The target is an OmpR/PhoB-type domain-containing protein from Vibrio.

Target sequence: MLMKREESIPKIANHVDDFKLPSKWVLNKKEFQSDTRIVRKQECGSIIGTLAEPHRKVLFYLYQNKGHVISKRVLKRVGWAGKAVTSASVLVAIYEIRRILDCRCIKTVSNEGYVLED

Starting antibody Fv, numbered sequentially along each chain: VH: QVQLVQSGAEVKKPGASVKVSCKGSGYTSTRVYIHWVRQAPGQRLEWIGEIIPKDGNTKYNQKFKGRVTLTVDISASTAYMELSSLRSEDTAVYYCARMIFGIALDIWGQGTLVTVSS VL: DVVMTQSPLSLPVTPGEPASISCRSSQSLENEYGDELLNWYLQKPGQSPQLLIYGADNRESGVPDRFSGSGSGTDFTLKISRVEAEDVGVYYCMQNLQGPPTFGQGTKVEIK

Co-folded model of the target and the binder:
């Protein structure tokens, strides 16, 4: 039973429609910025690739809520804030995020959503 | 709208070859796969193989390896399936279908009936 | 090859009733990320297959919300909350984890 995970409410859930990225942040030794798609290695600044703004928002929200399962519905609101997007937008975001992070740290929880784990 | 348009029905004798075409779009992307699937009368769908149009890399169902060749003409936006040494049990509707991001076959061609009879 | 087994193979329904189709795989369909690589297709009479559900529980764009998928590992279910006349046809599950991709036998849904 997943009662404990469902009882953990993310602190910023009530603000998902107006979710903003910080100007700069680091995850998994990779550097992200609010004003560019470019993702860099933290240590040397080498370009790893690119990640679109909605996908960076999805990733940061998962990071802020590490260890908590976040529904696809919430992630859709976080990344696209009420804009009309296809039902696959979150799944594409997760695919692109996994490629950029190159880790198994974003897990699918069947019938519930996604979780960022160490 | 994205479409896959296949060549018309064919009637062949045992021992001949058939080449079915599949005109589509997005063939310059490494995230696009063209799959081939067939359906004999009253039978389940059967996977034949896949090709990445951008680089020509293929995988084949071992059942058909040695008899099937998948190719692409990128300039014509057309994928081809050639099946050789035809037998009566190769009578089926042959489909091409698109897979993007390795997720699912989301767009299917209209099907091409291949009839093998003496 | 991964064997996909559907039940029932024939499913007569009355419009407005719920319907449920089972798909079992001979091996787990869970990948290294926890995704379930199980898809559902509908082949309406005289048409090509069309994608309904991908990744076990994700509804494809344009598919009515009366369709839902669930399950994990080796056991998967497609549900139609209220069957409509346009839902007739043959439903297939498909696994895309292990090569070669394989399909179930099909479940023929028809109005009785």
């Amino acid at each position: 039973m997943l009662m404990k995970r469902e009882e953990s409410i993310p602190k910023i859930a009530n603000h998902v429609d107006d979710f903003k990225l910080p100007s700069k942040w680091v995850l998994n030794k990779k550097e992200f910025q609010s004003d560019t798609r470019i993702v860099r290695k933290q240590e040397c600044g080498s370009i790893i690739g690119t990640l679109a703004e909605p996908h960076r928002k999805v990733l940061f929200y998962l990071y802020q809520n590490k260890g908590h399962v976040i529904s696809k519905r919430v992630l859709k609101r976080v990344g696209w804030a009420g804009k009309a997007v296809t039902s696959a937008s979150v799944l594409v975001a997760i695919y692109e995020i996994r490629r950029i992070l190159d880790c198994r740290c974003i897990k699918t929880v069947s019938n519930e959503g996604y979780v960022l784990e160490d | 709208q994205v479409q896959l348009v296949q060549s018309g029905a064919e009637v062949k004798k045992p021992g001949a070859s058939v080449k079915v075409s599949c005109k589509g779009s997005g063939y310059t992307s490494t995230r696009v796969y063209i799959h081939w699937v067939r359906q004999a009368p009253g039978q389940r769908l059967e996977w034949i193989g896949e090709i990445i149009p951008k680089d020509g890399n293929t995988k084949y169902n071992q059942k058909f390896k040695g008899r099937v060749t998948l190719t692409v003409d990128i300039s014509a936006s057309t994928a081809y399936m050639e099946l050789s040494s035809l037998r009566s049990e190769d009578t089926a509707v042959y489909y091409c279908a698109r897979m993007i991001f390795g997720i699912a076959l989301d767009i299917w061609g209209q099907g091409t009936l291949v009839t093998v009879s003496s | 090859d991964v064997v996909m087994t559907q039940s029932p193979l024939s499913l007569p329904v009355t419009p407005g009733e719920p319907a449920s189709i089972s798909c079992r795989s001979s091996q787990s369909l869970e990948n290294e990320y926890g995704d379930e690589l199980l898809n559902w297709y509908l082949q309406k009479p005289g048409q090509s297959p069309q994608l309904l559900i991908y990744g076990a529980d994700n509804r494809e764009s344009g598919v009515p919300d009366r369709f839902s998928g669930s399950g994990s590992g080796t056991d998967f279910t497609l549900k139609i909350s209220r069957v409509e006349a346009e839902d007739v046809g043959v439903y297939y599950c498909m696994q895309n984890l292990q090569g070669p991709p394989t399909f179930g036998q099909g479940t023929k849904v028809e109005i009785k």

All structures and effects described here come from computation, and none was measured by experiment.

## Mutant 1

What does VH F101S + VL G34Q do to the starting design?

Result: Predicted affinity is lower, so the starting design stays. VH Phe101 lies against target Val92 and Tyr95, while VL Gly34 only grazes target Thr108 and Ser110. The mutant cannot be placed reliably on the target. Serine probably gives up useful hydrophobic surface, though the added glutamine may share the blame.

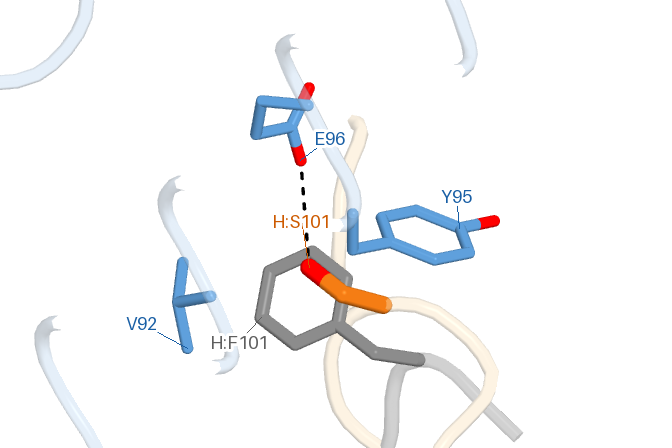
VH F101S is shown with the old side chain in gray, the new one in orange, and target Val92, Tyr95 and Glu96 in blue. These views use one predicted model apiece and draw its polar contacts as dashes; some don't hold up in repeat predictions, and the text doesn't count them.

## Mutant 2

How does VH F101Y + VL D57F + VL N58D fare?

Result: Predicted affinity is higher, making this the best design so far. VH Tyr101 keeps the ring against target Val92 and Tyr95 and also reaches Glu96. VL Phe57 trades the aspartate's salt bridge to target Lys72 and hydrogen bond to the Asn111 backbone for packing against Ser110 and Asn111.

VL Asp58 takes over that salt bridge, replacing an asparagine that hydrogen-bonded to target Lys72 and touched Leu91. The lysine thus keeps an acidic partner while aromatic contact grows, which may explain the gain, although no single swap can be credited.

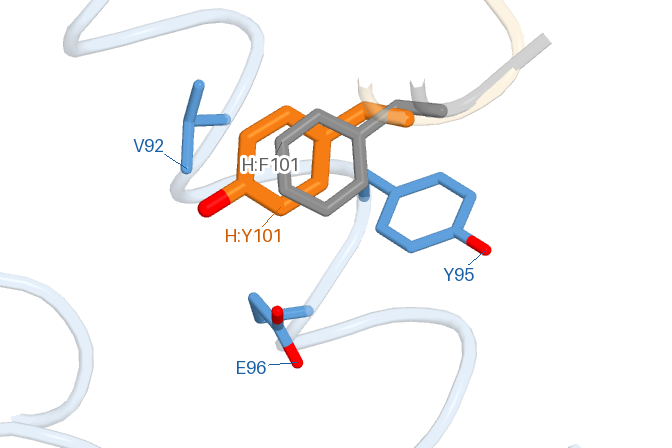
VH F101Y is shown beside target Val92, Tyr95 and Glu96.

## Mutant 3

What happens with VL Y54F + VL F57H + VL D58Y?

Result: Predicted affinity is far lower, and the swaps are dropped. Beforehand, VL Tyr54 rests on target Leu91, VL Phe57 covers target Ser110 and Asn111, and VL Asp58 pairs with target Lys72. The new contacts are too uncertain to describe, but removing the charge opposite the lysine is one plausible cost.

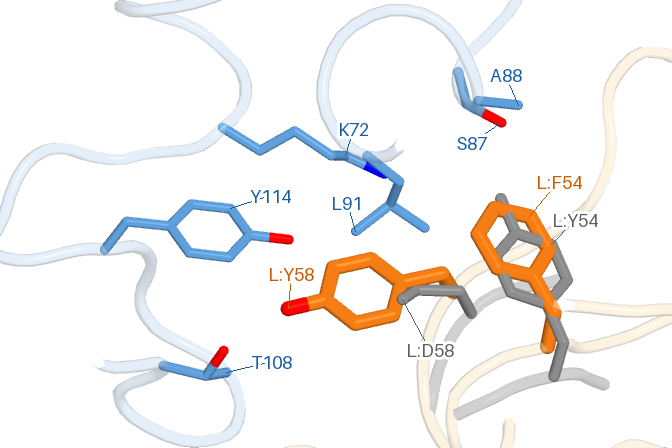
VL Y54F and VL D58Y are shown with target residues including Lys72, Ser87, Ala88 and Leu91.

## Mutant 4

Does VH G102N + VL L29V change anything?

Result: This mutant has higher predicted affinity and becomes the best design so far. Neither original residue has a lasting contact with the target. VH Asn102 now brushes target Tyr95, and VL Val29 stays out of contact. Nearby, VH Tyr101 gains a hydrogen bond to target Glu96 and loses its packing on Val92, so the swaps may work by adjusting loop shape.

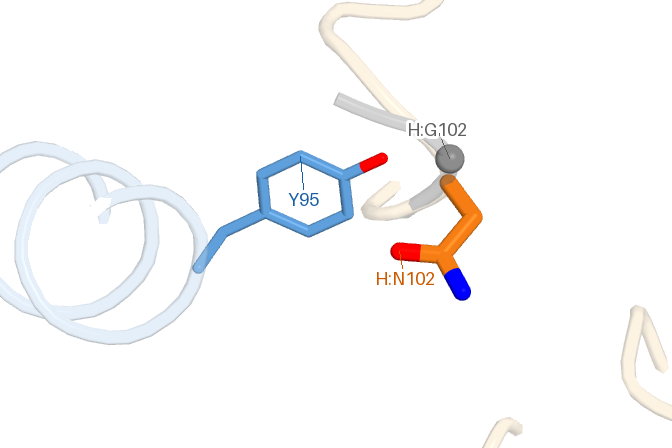
VH G102N is shown near target Tyr95.

## Mutant 5

What is the effect of VH A104S + VL L37F?

Result: The pair lowers predicted affinity and is not kept. Neither position holds a contact with the target, before or after. Elsewhere, VL Tyr33 gains a hydrogen bond to the backbone of target Cys103, and VL Phe57 slips off target Ser110. These shifts do not clearly explain the decline.

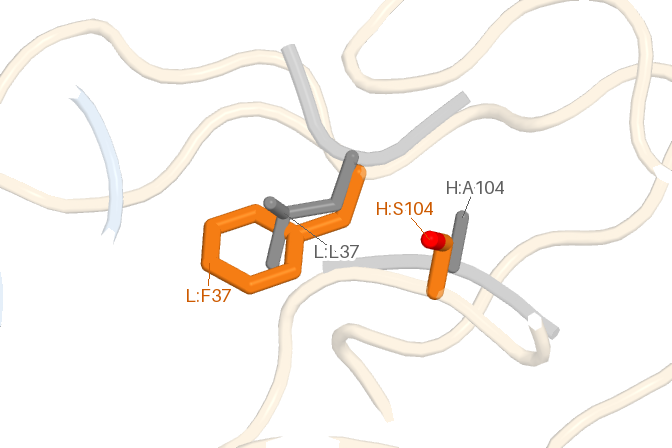
VH A104S and VL L37F are shown, with no target residue close enough to draw.

## Mutant 6

How does the design respond to VH Y101N + VL Y33I + VL Y54V?

Result: Predicted affinity is much lower, so all three tyrosines stay. VH Tyr101 engages target Tyr95 and Glu96. VL Tyr33 lies against target Arg98 and Arg104, with a backbone hydrogen bond to Thr108. VL Tyr54, a framework residue, packs against target Ala88 and Leu91 and hydrogen-bonds to the Ala88 backbone. No dependable pose emerges for the mutant, whose smaller side chains probably cannot replace the combination of broad ring and hydroxyl.

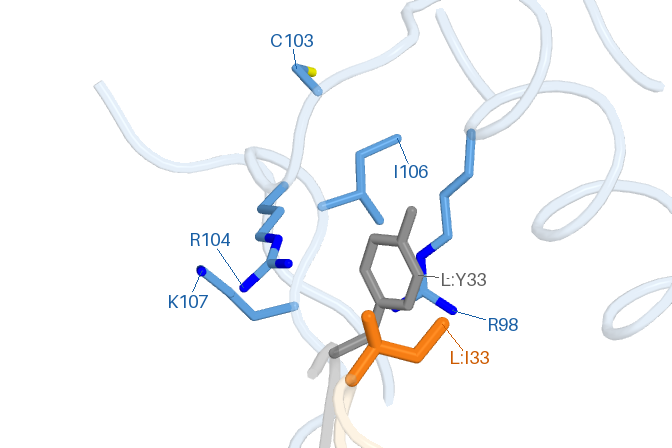
VL Y33I is shown with target Arg98, Cys103, Arg104, Ile106 and Lys107.

## Mutant 7

What comes of VH I100D + VL G34Q + VL D35Q?

Result: The mutant is set aside with far lower predicted affinity. VH Ile100 and VL Gly34 only skim the target, whereas VL Asp35 forms a salt bridge with target Arg98 and a hydrogen bond with Thr108. Neutral glutamine cannot supply that salt bridge, a likely cost, though the mutant's pose is uncertain and the other swaps may contribute.

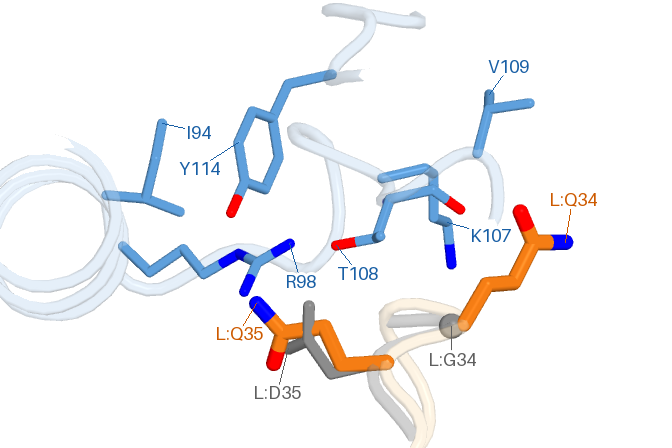
VL D35Q and VL G34Q are laid onto the earlier design's pose, near target residues including Arg98, Lys107 and Thr108.

## Mutant 8

What about VH I103P + VL E32T + VL Y54A?

Result: Predicted affinity falls sharply, and none of the swaps is kept. VH Ile103 and VL Tyr54 both lean on target Leu91, and VL Glu32 lies along target Arg104. The mutant has no trustworthy placement. Alanine removes the ring and the hydroxyl that bonds to the backbone of target Ala88, and proline may distort CDR-H3.

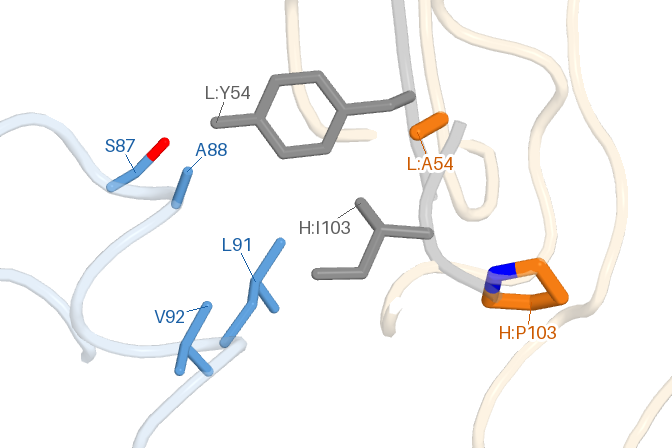
VL Y54A and VH I103P are shown with target Ser87, Ala88, Leu91 and Val92.

## Mutant 9

How does VH I103L + VL Y33N + VL F57W compare with the best design so far?

Result: Its predicted affinity is far lower, so it is discarded. VH Leu103 loses the isoleucine's contact with target Leu91 and only grazes Val92. VL Asn33 keeps the backbone bond to target Thr108 and the contact with Arg98 but no longer covers Arg104. VL Trp57 meets target Ser110 and Asn111 as phenylalanine does. The lost packing at the first two sites is the likeliest explanation.

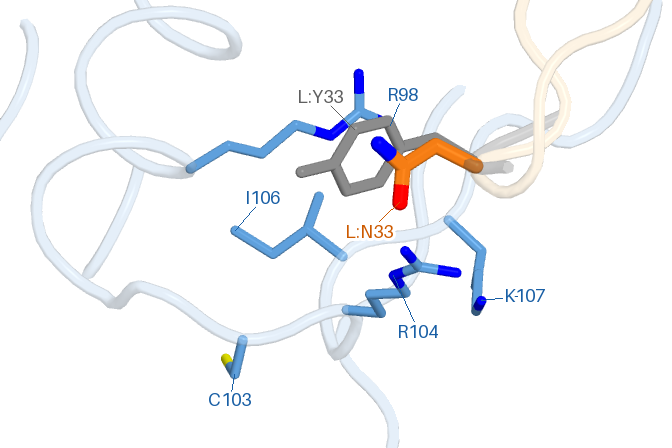
VL Y33N is shown with target residues including Arg98 and Arg104.

## Mutant 10

Does VL N31D + VL G99T make a difference?

Result: Predicted affinity is about the same, and the best design so far stands. Neither the old nor the new residues touch the target consistently. VH Arg31 gains packing against target Val92, without evident benefit.

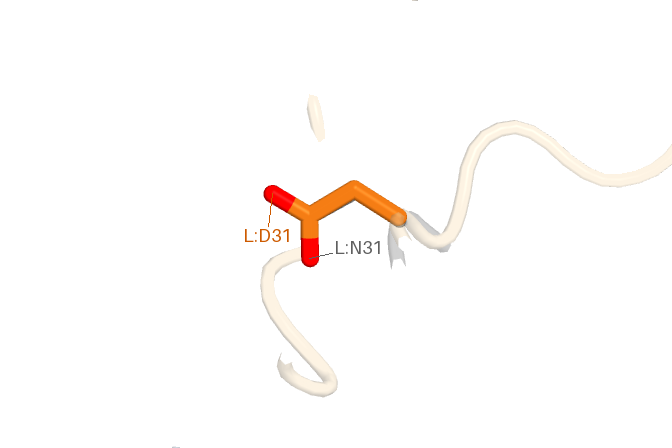
VL N31D is shown, with no target residue in drawing range.

## Mutant 11

What follows from VL D35S + VL F57R?

Result: A much lower predicted affinity rules this pair out. The swaps remove the carboxylate that engages target Arg98 and Thr108 and the ring that covers target Ser110 and Asn111. The new contacts cannot be modelled with confidence. Losing an acid and adding an arginine probably suits this basic stretch of the target poorly.

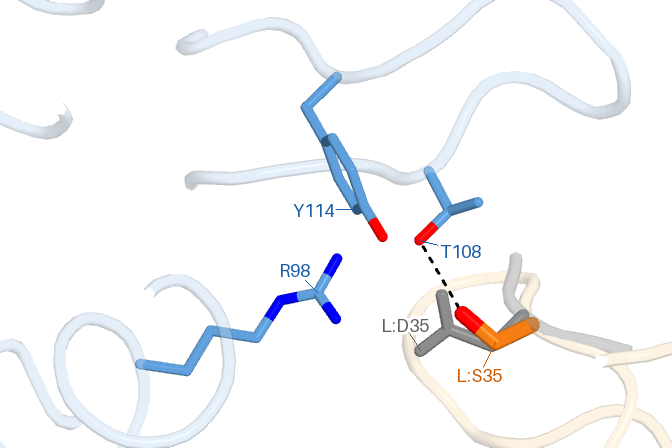
VL D35S is shown with target Arg98, Thr108 and Tyr114.

## Mutant 12

What does VH I52R + VL N31D do?

Result: Predicted affinity is higher, and both swaps join the best design so far. Neither position makes a steady target contact before or after. VH Arg31 gains packing against target Val92, but that also happens in mutant 10, which shares VL N31D and shows no gain. The comparison hints at a role for VH Arg52, yet the contacts leave the improvement unexplained.

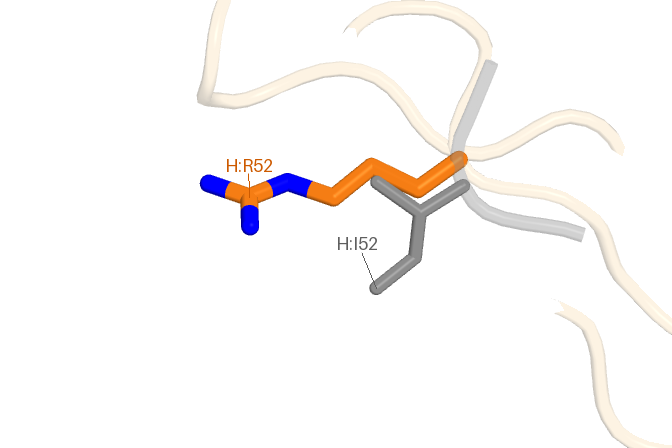
VH I52R is shown, with no target residue near enough to draw.

## Mutant 13

How does VL Y33D + VL F57H + VL D58Y turn out?

Result: Predicted affinity is far lower, and the swaps are left behind. They take the VL Tyr33 ring from target Arg98 and Arg104, replace VL Phe57 beside target Ser110 and Asn111, and remove the acid paired with target Lys72. No reliable pose is found. Mutant 3 shares the last two swaps and also fares badly, so the effect of VL Asp33 itself is unclear.

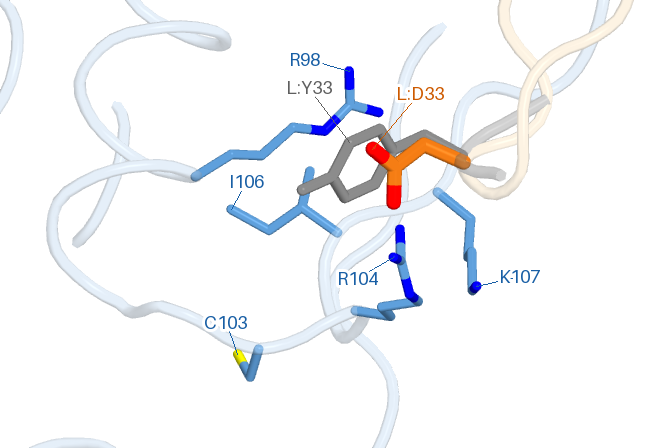
VL Y33D is shown with target residues including Arg98, Arg104 and Lys107.

## Mutant 14

What is the effect of VH Y101L + VL E32G?

Result: The pair gives much lower predicted affinity and is dropped. VH Leu101 still touches target Val92 and Tyr95 but loses the packing and hydrogen bond with Glu96. VL Gly32 makes a backbone hydrogen bond to target Lys107 in place of the glutamate's packing and salt bridge with Arg104. VL Tyr54 also lets go of target Ala88. A new backbone bond between VL Asp31 and target Arg104 apparently does not offset these losses.

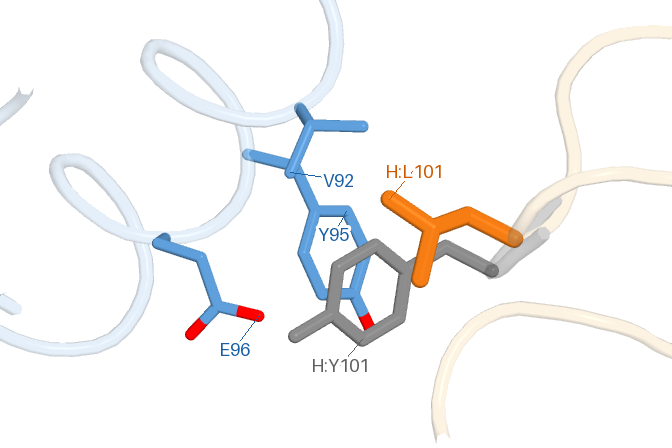
VH Y101L is shown with target Val92, Tyr95 and Glu96.

## Mutant 15

What happens with VH Y101F + VL F57T?

Result: Predicted affinity is far lower, leaving the best design so far unchanged. VH Phe101 packs against target Tyr95, Glu96 and Arg99, but it leaves Val92 and has no hydroxyl to bond with Glu96. VL Thr57 merely brushes target Asn111, where the ring covered both it and Ser110. VH Asn102 and VH Ile103 gain contacts with target Tyr95, but the missing hydroxyl, the missing ring or both seem to matter more.

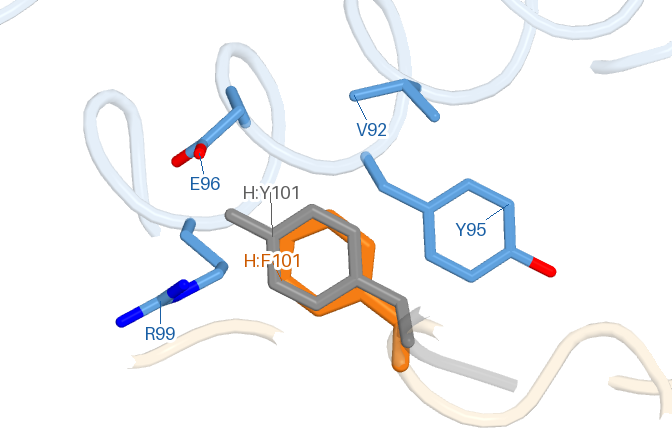
VH Y101F is shown with target Val92, Tyr95, Glu96 and Arg99.

## Mutant 16

How does VL E32D + VL G34L + VL D35Y fare?

Result: It is rejected, with much lower predicted affinity. The swaps shorten the acid that reaches target Arg104, add bulk beside target Thr108, and remove the acid paired with target Arg98. The resulting pose is uncertain. Every mutant that replaces VL Asp35 does badly, suggesting that its salt bridge matters, though each carries other swaps too.

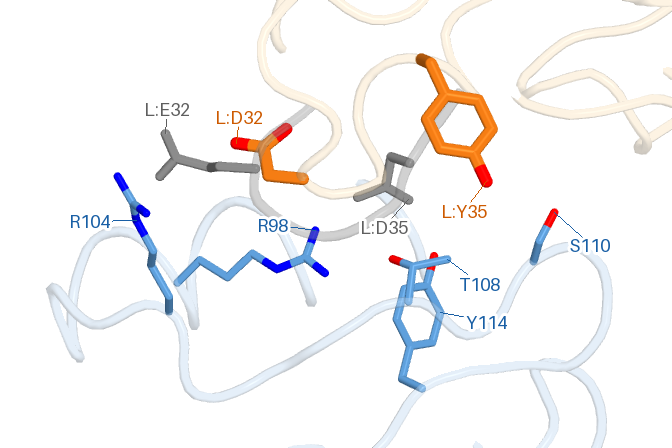
VL D35Y and VL E32D are laid onto the earlier design's pose, near target residues including Arg98, Arg104 and Thr108.

## Mutant 17

What does VL L37F + VL G99T + VL P101Y bring?

Result: Predicted affinity is higher, and all three swaps are kept. None of these positions has a lasting target contact before or after, and VL Glu32 loses its salt bridge with target Arg104, so the contacts do not account for the gain. VL L37F and VL G99T each appear earlier in mutants that bring no improvement, which points tentatively to VL Tyr101 or to the combination.

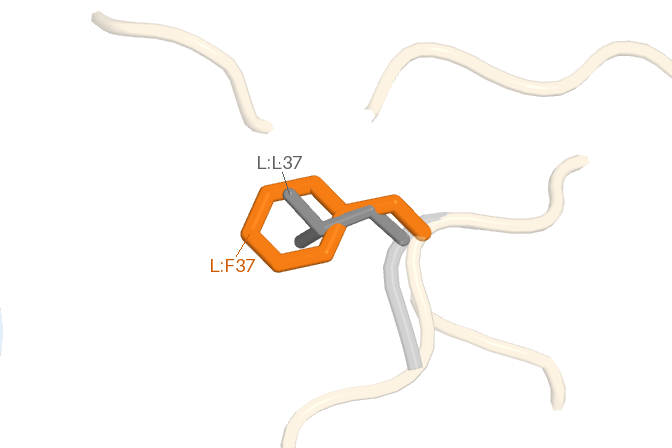
VL L37F is shown, with no target residue close enough to include.

## The best design overall

Mutant 17 is the best design, with far higher predicted affinity than the start and an interface modelled with moderate confidence. It carries I52R + F101Y + G102N in VH and L29V + N31D + L37F + D57F + N58D + G99T + P101Y in VL.

Final sequence: VH: QVQLVQSGAEVKKPGASVKVSCKGSGYTSTRVYIHWVRQAPGQRLEWIGEIRPKDGNTKYNQKFKGRVTLTVDISASTAYMELSSLRSEDTAVYYCARMIYNIALDIWGQGTLVTVSS VL: DVVMTQSPLSLPVTPGEPASISCRSSQSVEDEYGDEFLNWYLQKPGQSPQLLIYGAFDRESGVPDRFSGSGSGTDFTLKISRVEAEDVGVYYCMQNLQTPYTFGQGTKVEIK

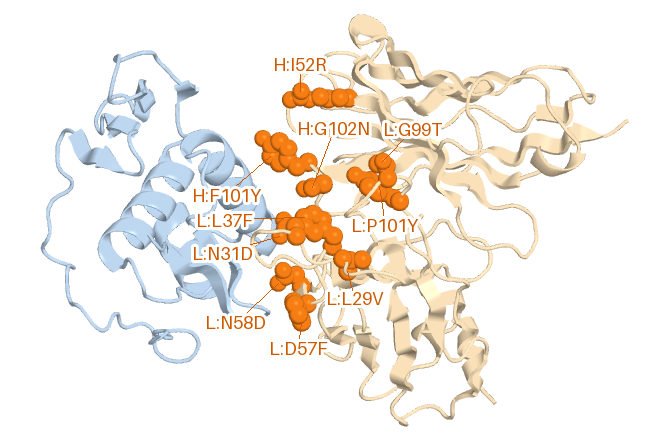
The final complex is shown with the target in pale blue, the binder in pale orange, and side chains that differ from the start as orange spheres.

## What does this target want from a binder?

The predictions favor acids facing the target's basic residues: VL Asp35 at target Arg98 and VL Asp58 at target Lys72. VL Glu32 lies against target Arg104, though its salt bridge appears dispensable. With the charges reversed, VH Arg31 pairs with target Glu96.

They also favor aromatic and hydrophobic side chains around those pairs. VH Tyr101 offers a ring to target Tyr95 and a hydrogen bond to Glu96, VL Tyr33 covers target Arg98 and Arg104, and VL Phe57 rests on target Asn111. VL Tyr54 and VH Ile103 share target Leu91, with the tyrosine also bonding to the backbone of target Ala88.

Since every mutant combines swaps, these preferences are inferences. On that basis, the predictions argue against shrinking the contacting rings or neutralizing VL Asp35 and VL Asp58. With those residues in place, they favor exploring positions with little or no direct contact, where results are mixed but all the later gains arise.